Engineer: How does this starting minibinder sit on its target, an alpha 1,4-glycosyltransferase domain-containing protein from Alphaproteobacteria?

Target: MMSLKQLPVHMLWVSGELSRLARLSLASFVAQGYRVRLWSYDPDHLRAEFADVQDASTLLPMPEADSHNMAYLTSLFRYRVLAEQGGIWADLDVVALTDDPRIEARPLIASEKRRPFRHTEPTATGESLTQVTNCFMASPAPREGDLWHLALDRVAALNPEDRNWENVGPHMLSGLMLRHSDLEIDILPPEAVDPVAWWNVPGYFLEERDPPPSPFMHMYATIWTRRGVDAEMPFPPGSLAGRLWKRFGL

Starting binder: VEEQMAEVMRQRSALAAKHQKDYDKYEARLDELEKAKDDNGGKKKDQKAIDKSEDKWTKKDKKFEKKMEKLFDKLEKLRKKAERLAAQQ

This is the structural model for those sequences.
Amino acid sequence: MMSLKQLPVHMLWVSGELSRLARLSLASFVAQGYRVRLWSYDPDHLRAEFADVQDASTLLPMPEADSHNMAYLTSLFRYRVLAEQGGIWADLDVVALTDDPRIEARPLIASEKRRPFRHTEPTATGESLTQVTNCFMASPAPREGDLWHLALDRVAALNPEDRNWENVGPHMLSGLMLRHSDLEIDILPPEAVDPVAWWNVPGYFLEERDPPPSPFMHMYATIWTRRGVDAEMPFPPGSLAGRLWKRFGL
Amino acid sequence: VEEQMAEVMRQRSALAAKHQKDYDKYEARLDELEKAKDDNGGKKKDQKAIDKSEDKWTKKDKKFEKKMEKLFDKLEKLRKKAERLAAQQ
Repeated sequence: MMSLKQLPVHMLWVSGELSRLARLSLASFVAQGYRVRLWSYDPDHLRAEFADVQDASTLLPMPEADSHNMAYLTSLFRYRVLAEQGGIWADLDVVALTDDPRIEARPLIASEKRRPFRHTEPTATGESLTQVTNCFMASPAPREGDLWHLALDRVAALNPEDRNWENVGPHMLSGLMLRHSDLEIDILPPEAVDPVAWWNVPGYFLEERDPPPSPFMHMYATIWTRRGVDAEMPFPPGSLAGRLWKRFGL
Repeated sequence: VEEQMAEVMRQRSALAAKHQKDYDKYEARLDELEKAKDDNGGKKKDQKAIDKSEDKWTKKDKKFEKKMEKLFDKLEKLRKKAERLAAQQ
């Protein structure tokens, strides 16, 4: 059986300098021996620092009307790259903690919770349960009718006013999986990619502690921003994040 | 102002720690209920117990989110106050 690690890892940074969290995420996958394909809509800027940056516009041309809708753009890119090329999708706030994830290459998706749970905002099509998260997904052999193609169809059918995170992200994916119970896709337990609950972010990473016993660790960059934490401040040297920063040569 | 911000941060940490403990208890209870349902052949009363437990957690989680949001709002107001006071120096 082929290891998950044998798949290429796709990551997207739209433009500009990588944030500290994004640098940590990227460096961790490279240091752990993954083959990373970094995509950007401003690839020449990143190529000054990184040797192999893919031009994101070759896969998904950026429509002018949606250039300001980052939730729509990044979600569409996630599903497009998996549908067309397969591999691993990892957000640039996921850290690779081990050089052997002990996971077989198969269609899979990370989860926030072990079980589906209700959310307060149903999608435009009425889905009210969520479980999975799109920060980490994999497809060794994408094919017509799989989750990624269904997600692309759903997102493409959205009216512009409905192009929000509820309709393009984890809530929508969870709903598709519930409607299509015959899909061949595994849900990784939360401990695999989301060992740190969102209510502990960012404090967990800024305190002195050992990394969790997991192959990956999602750091929830959006929560850092929402909670007013300057992600460009140096991590405290003894903190989990500070020790990982040093460990990965940063 | 800094003492007030430190107190809000302590309150946030305590709230998160309590929520983690409540979540762990909820997960353990669901494991017991799912096992009982499987052992009893999937009876309706066992599914109703699972649904009730999930509804109870959902309500607790929503209350937690509201409390946490208020603490972050308070912290942001204190941060802005500290910035104004520093600018007066």

Analyst: Two helices lie across the target's W198 and W199, with acidic side chains reaching R114, R115 and R118. Residues numbered above 100 are the target's; the rest are the binder's. All structures and binding outcomes here are computed, not measured.

Engineer: What about D31->A, removing a helix 1 salt bridge to R115?

Analyst: Predicted binding is about level, so the parent stays. A31 has no steady contact and the pose shifts. L30 loses R115, but a new bridge from D51 to R118 may help compensate.

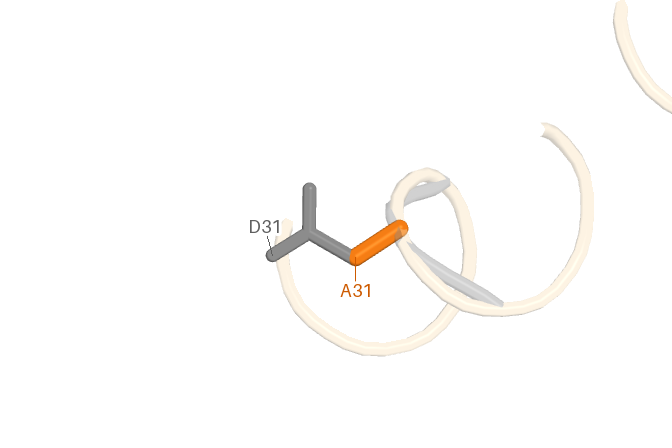
D31->A, with no target residue near enough to draw; close-ups show old side chains gray, new ones orange and target residues blue. Throughout, dashed lines are the polar contacts of just the one model drawn; the discussion ignores those that don't recur across predictions.

Engineer: Q20->L with L30->W? On helix 1, Q20 hydrogen-bonds to W199 and N200, and L30 rests against R115.

Analyst: A predicted loss, with no reliable placement of the binder. Leucine cannot make those hydrogen bonds, and tryptophan may crowd R115.

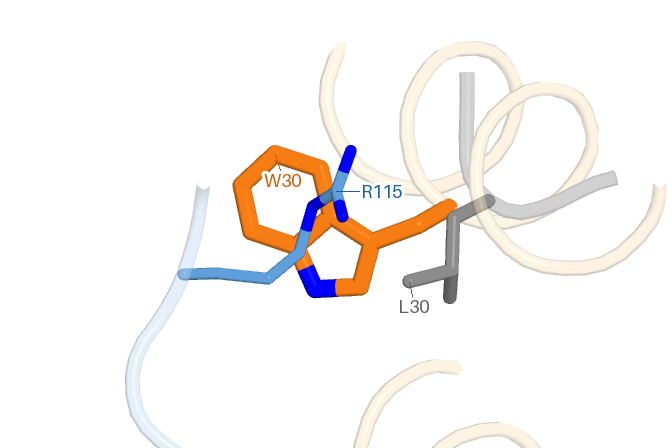
L30->W beside the target's R115.

Engineer: H19->W and M68->I? H19 lies against W199, while M68 on helix 2 grazes R227.

Analyst: The pair is expected to reduce affinity, and the pose becomes uncertain. A larger ring or a branched side chain may fit poorly.

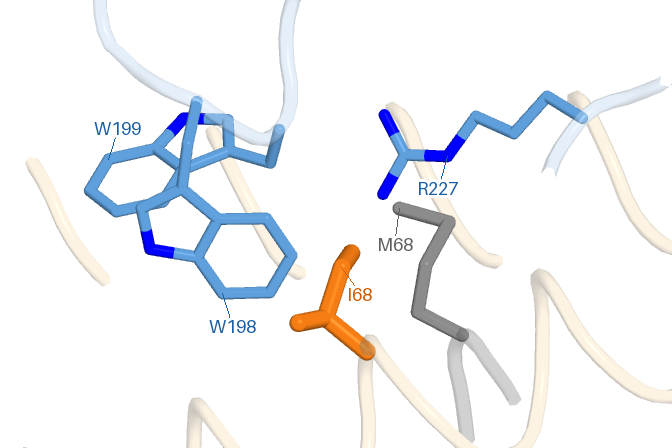
M68->I with the target's W198, W199 and R227.

Engineer: And Q20->I alone, replacing the amide that bonds to W199 and N200?

Analyst: Less likely to bind, by the model, with no dependable pose. Both hydrophobic replacements accompany losses, suggesting this spot needs hydrogen bonding.

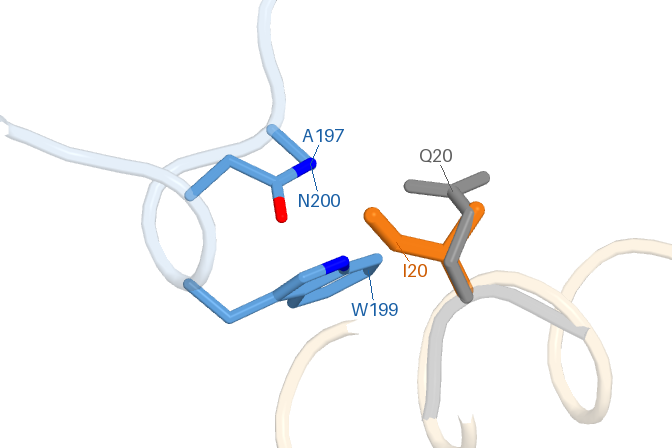
Q20->I near the target's A197, W199 and N200.

Engineer: F72->Q, where a helix 2 ring leans on R227?

Analyst: A predicted gain, making this the parent. Q72 still lies against R227, and W57 meets W199 as A16 leaves it. An amide may suit this polar patch, though the contacts give no clear explanation.

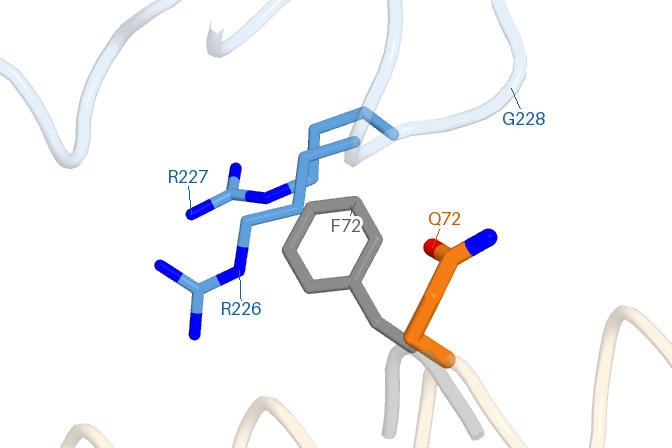
F72->Q beside the target's R226, R227 and G228.

Engineer: E27->I with W57->I? E27 on helix 1 pairs with R114, and W57 on helix 2 touches W199.

Analyst: Expected affinity falls sharply, and no trustworthy pose emerges. Losing the charge pair, the aromatic contact or both could be responsible.

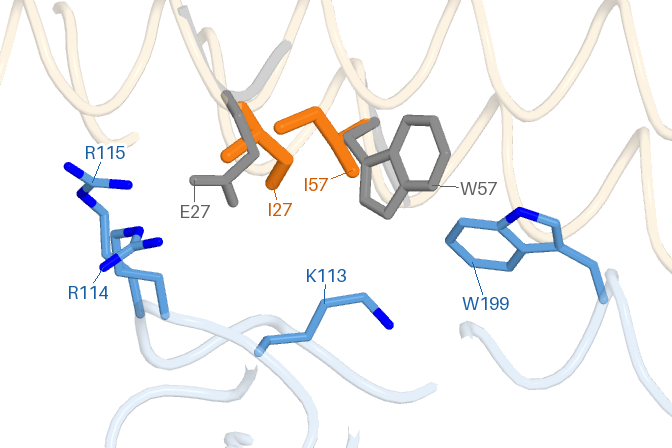
E27->I and W57->I with the target's K113, R114, R115 and W199.

Engineer: On helix 2, F64->M and E69->Q? F64 nestles against W198 and W199; E69 has no regular partner.

Analyst: A large predicted loss, leaving the placement unresolved. Flexible methionine may cover the tryptophans less well than a ring, but the lost charge could matter too.

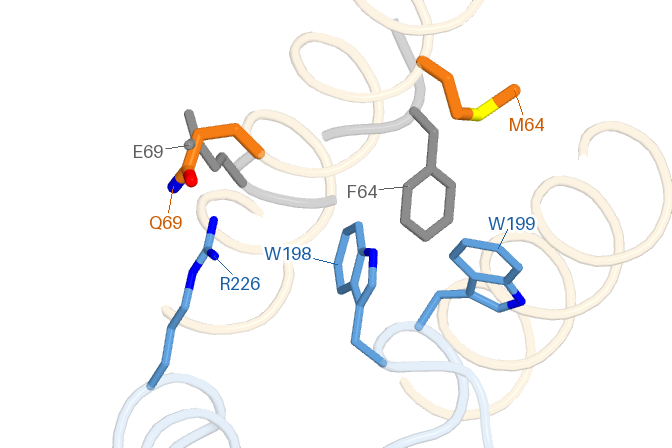
F64->M and E69->Q near the target's W198, W199 and R226.

Engineer: R12->Q, S13->N and D51->N? On helix 1, R12 brushes R227 and S13 has no steady contact; neither does D51 on helix 2.

Analyst: Together they are expected to enhance affinity, and all carry forward. Q12 skims R227, N13 skims G203, and N51 makes a backbone hydrogen bond with R118. Removing a positive charge near R227 may ease repulsion.

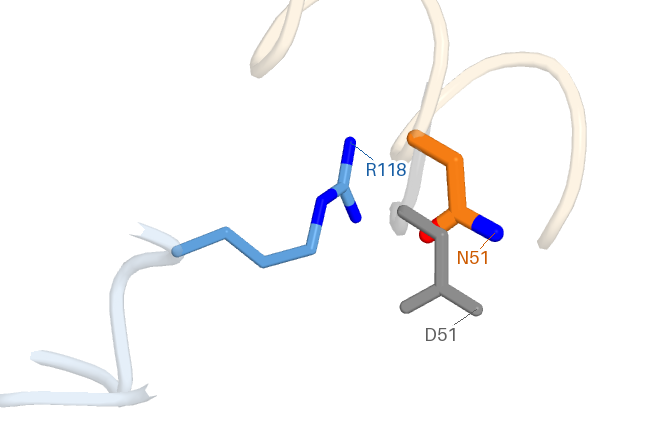
D51->N beside the target's R118.

Engineer: E54->W and E65->Y, on helix 2? E54 forms a salt bridge with R118, and E65 just reaches W198.

Analyst: The model finds this much less likely to bind and cannot place it reliably. Bulky rings probably substitute poorly for acids facing such a basic surface.

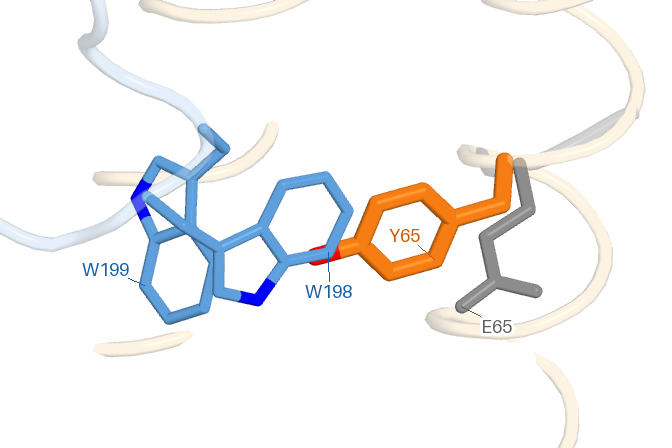
E65->Y near the target's W198 and W199.

Engineer: A16->L with E54->S? A16 on helix 1 lightly touches W199 and N200, and E54 pairs with R118.

Analyst: Another large predicted loss, without a convincing pose. The missing salt bridge is a shared suspect with the previous step, though leucine may also be too large.

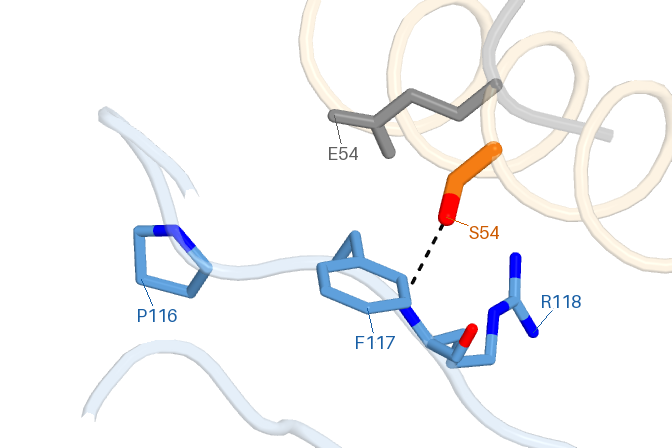
E54->S with the target's P116, F117 and R118.

Engineer: What of reverting N51->D, where N51 has that backbone hydrogen bond with R118?

Analyst: Expected affinity hardly moves, and the parent keeps N51. D51 loses steady contact, so the bond seems dispensable. The earlier gain probably owes more to position 12, 13 or both.

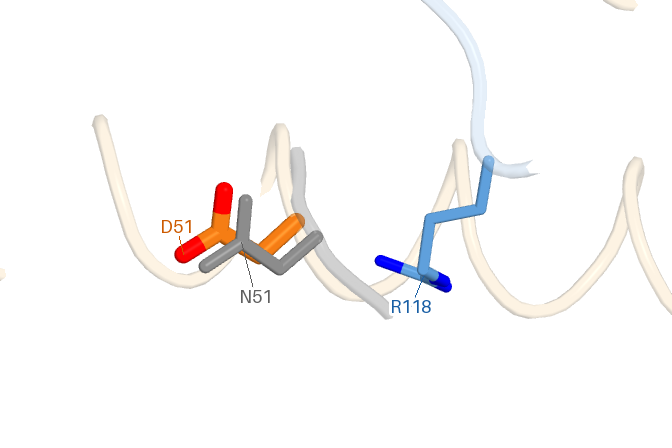
N51->D beside the target's R118.

Engineer: A16->D, L30->E and Q72->R? A16 grazes W199 and N200, L30 rests on R115, and Q72 hydrogen-bonds to the R226 backbone.

Analyst: This is expected to reduce affinity greatly, and the pose is unreliable. R72 may repel the target's arginines, or the new acids may disrupt nonpolar contacts.

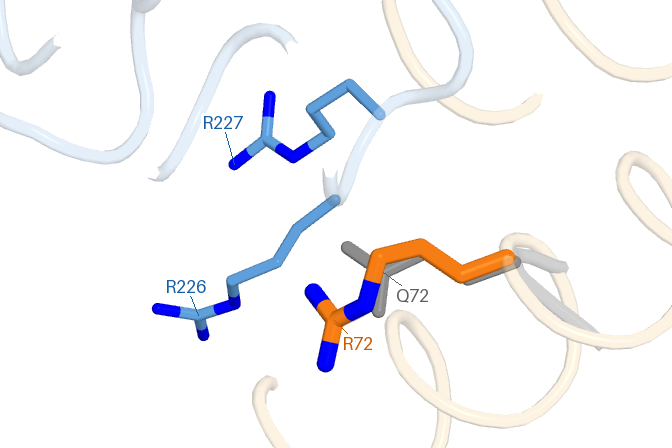
Q72->R near the target's R226 and R227.

Engineer: E54->K, D55->S and K62->E along helix 2? Both acids pair with R118, while K62 brushes T120.

Analyst: The predicted loss is large. K54 only grazes S128, S55 has no steady partner, and E62 just reaches R118. The pose shifts, and L30, D31 and E34 lose R115. The R118 bridges may help hold both helices in place.

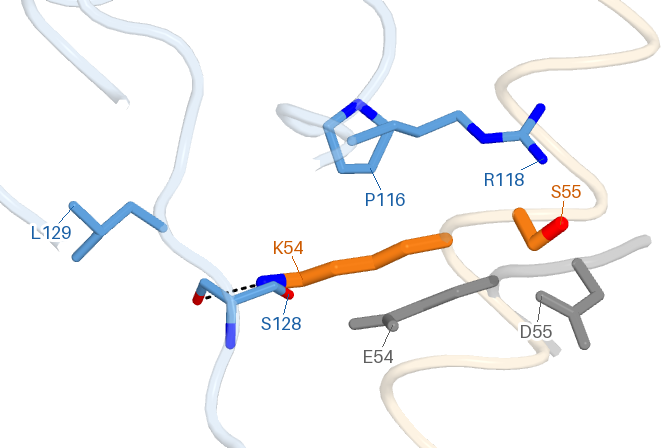
E54->K and D55->S with the target's P116, R118, S128 and L129.

Engineer: Q72->F with R79->Q? On helix 2, Q72 bonds to the backbone of R226, and R79 touches G228 and bonds to its backbone.

Analyst: A large predicted gain, so this becomes the parent. In a shifted pose, F72 fits against W198, R226 and R227, while Q79 skims T225 through G228. Q12 and N13 now hydrogen-bond to R227. Phenylalanine earlier fared worse than glutamine, so its value may depend on the surrounding mutations, which remove positive charge near R227.

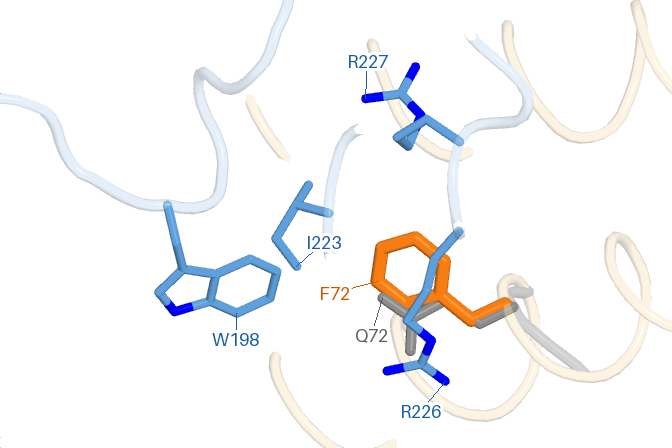
Q72->F among the target's W198, I223, R226 and R227.

Engineer: E34->A, F64->K and E69->D? E34 on helix 1 pairs with R115, F64 covers W198 and W199, and E69 pairs with R226.

Analyst: By the model, binding is less likely. A34 loses R115, K64 keeps only W198, and D69 switches to R227. N13 loses its R227 bond and F72 leaves W198. New tryptophan contacts from Q20, W57 and D61 apparently cannot compensate.

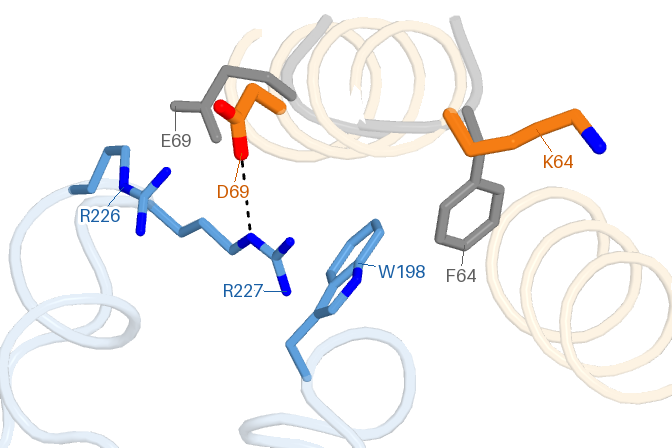
E69->D and F64->K with the target's W198, R226 and R227.

Engineer: N51->D with F72->Q? N51 lies against R118, and F72 against W198, R226 and R227.

Analyst: Predicted affinity drops steeply. D51 gains a salt bridge to R118 and Q72 bonds to the R227 backbone, but the pose shifts and Q12 and N13 lose their R227 hydrogen bonds. Since N51->D was neutral in an earlier parent, losing the ring is the likelier cause.

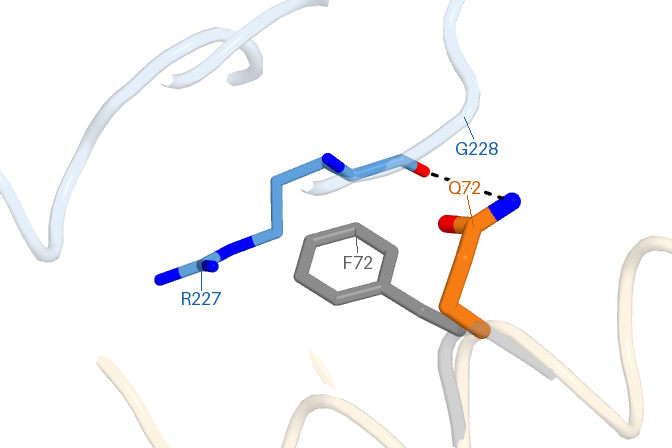
F72->Q beside the target's R227 and G228.

Engineer: Which design comes out best, and what does this target want?

Analyst: The one carrying R12->Q, S13->N, D51->N and R79->Q, with F72 restored. Its modelled interface is confident, and it is expected to bind far better than the start.

Final binder: VEEQMAEVMRQQNALAAKHQKDYDKYEARLDELEKAKDDNGGKKKDQKAINKSEDKWTKKDKKFEKKMEKLFDKLEKLQKKAERLAAQQ

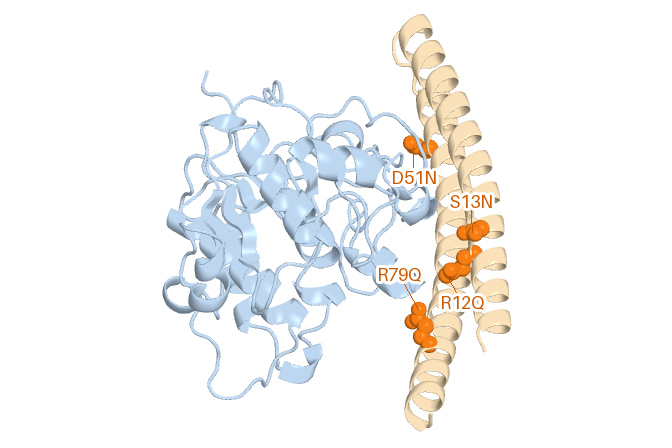
The whole final complex, with the target pale blue, the binder pale orange and side chains that differ from the start as orange spheres.

Analyst: The predictions favor nonpolar cover for the target's tryptophans, ringed by acids and amides. On the binder, F64 covers W198 and W199, M68 adds to W198, and A16, H19 and Y23 meet W199. Q20 supplies hydrogen bonds to W199 and N200.

Acids suit the target's basic residues: E27 for R114, E34 for R115, E54 and D55 for R118, D61 for K113 and E69 for R226. Near R227, the model prefers neutral amides at 12, 13 and 79, and in that setting phenylalanine at 72. Positions 31 and 51 appear more tolerant.

The predictions argue against aliphatic residues at 20, removing the acid at 54, replacing the ring at 64 and adding positive charge near R227. Most of those mutations come in groups, so their individual effects remain inferences.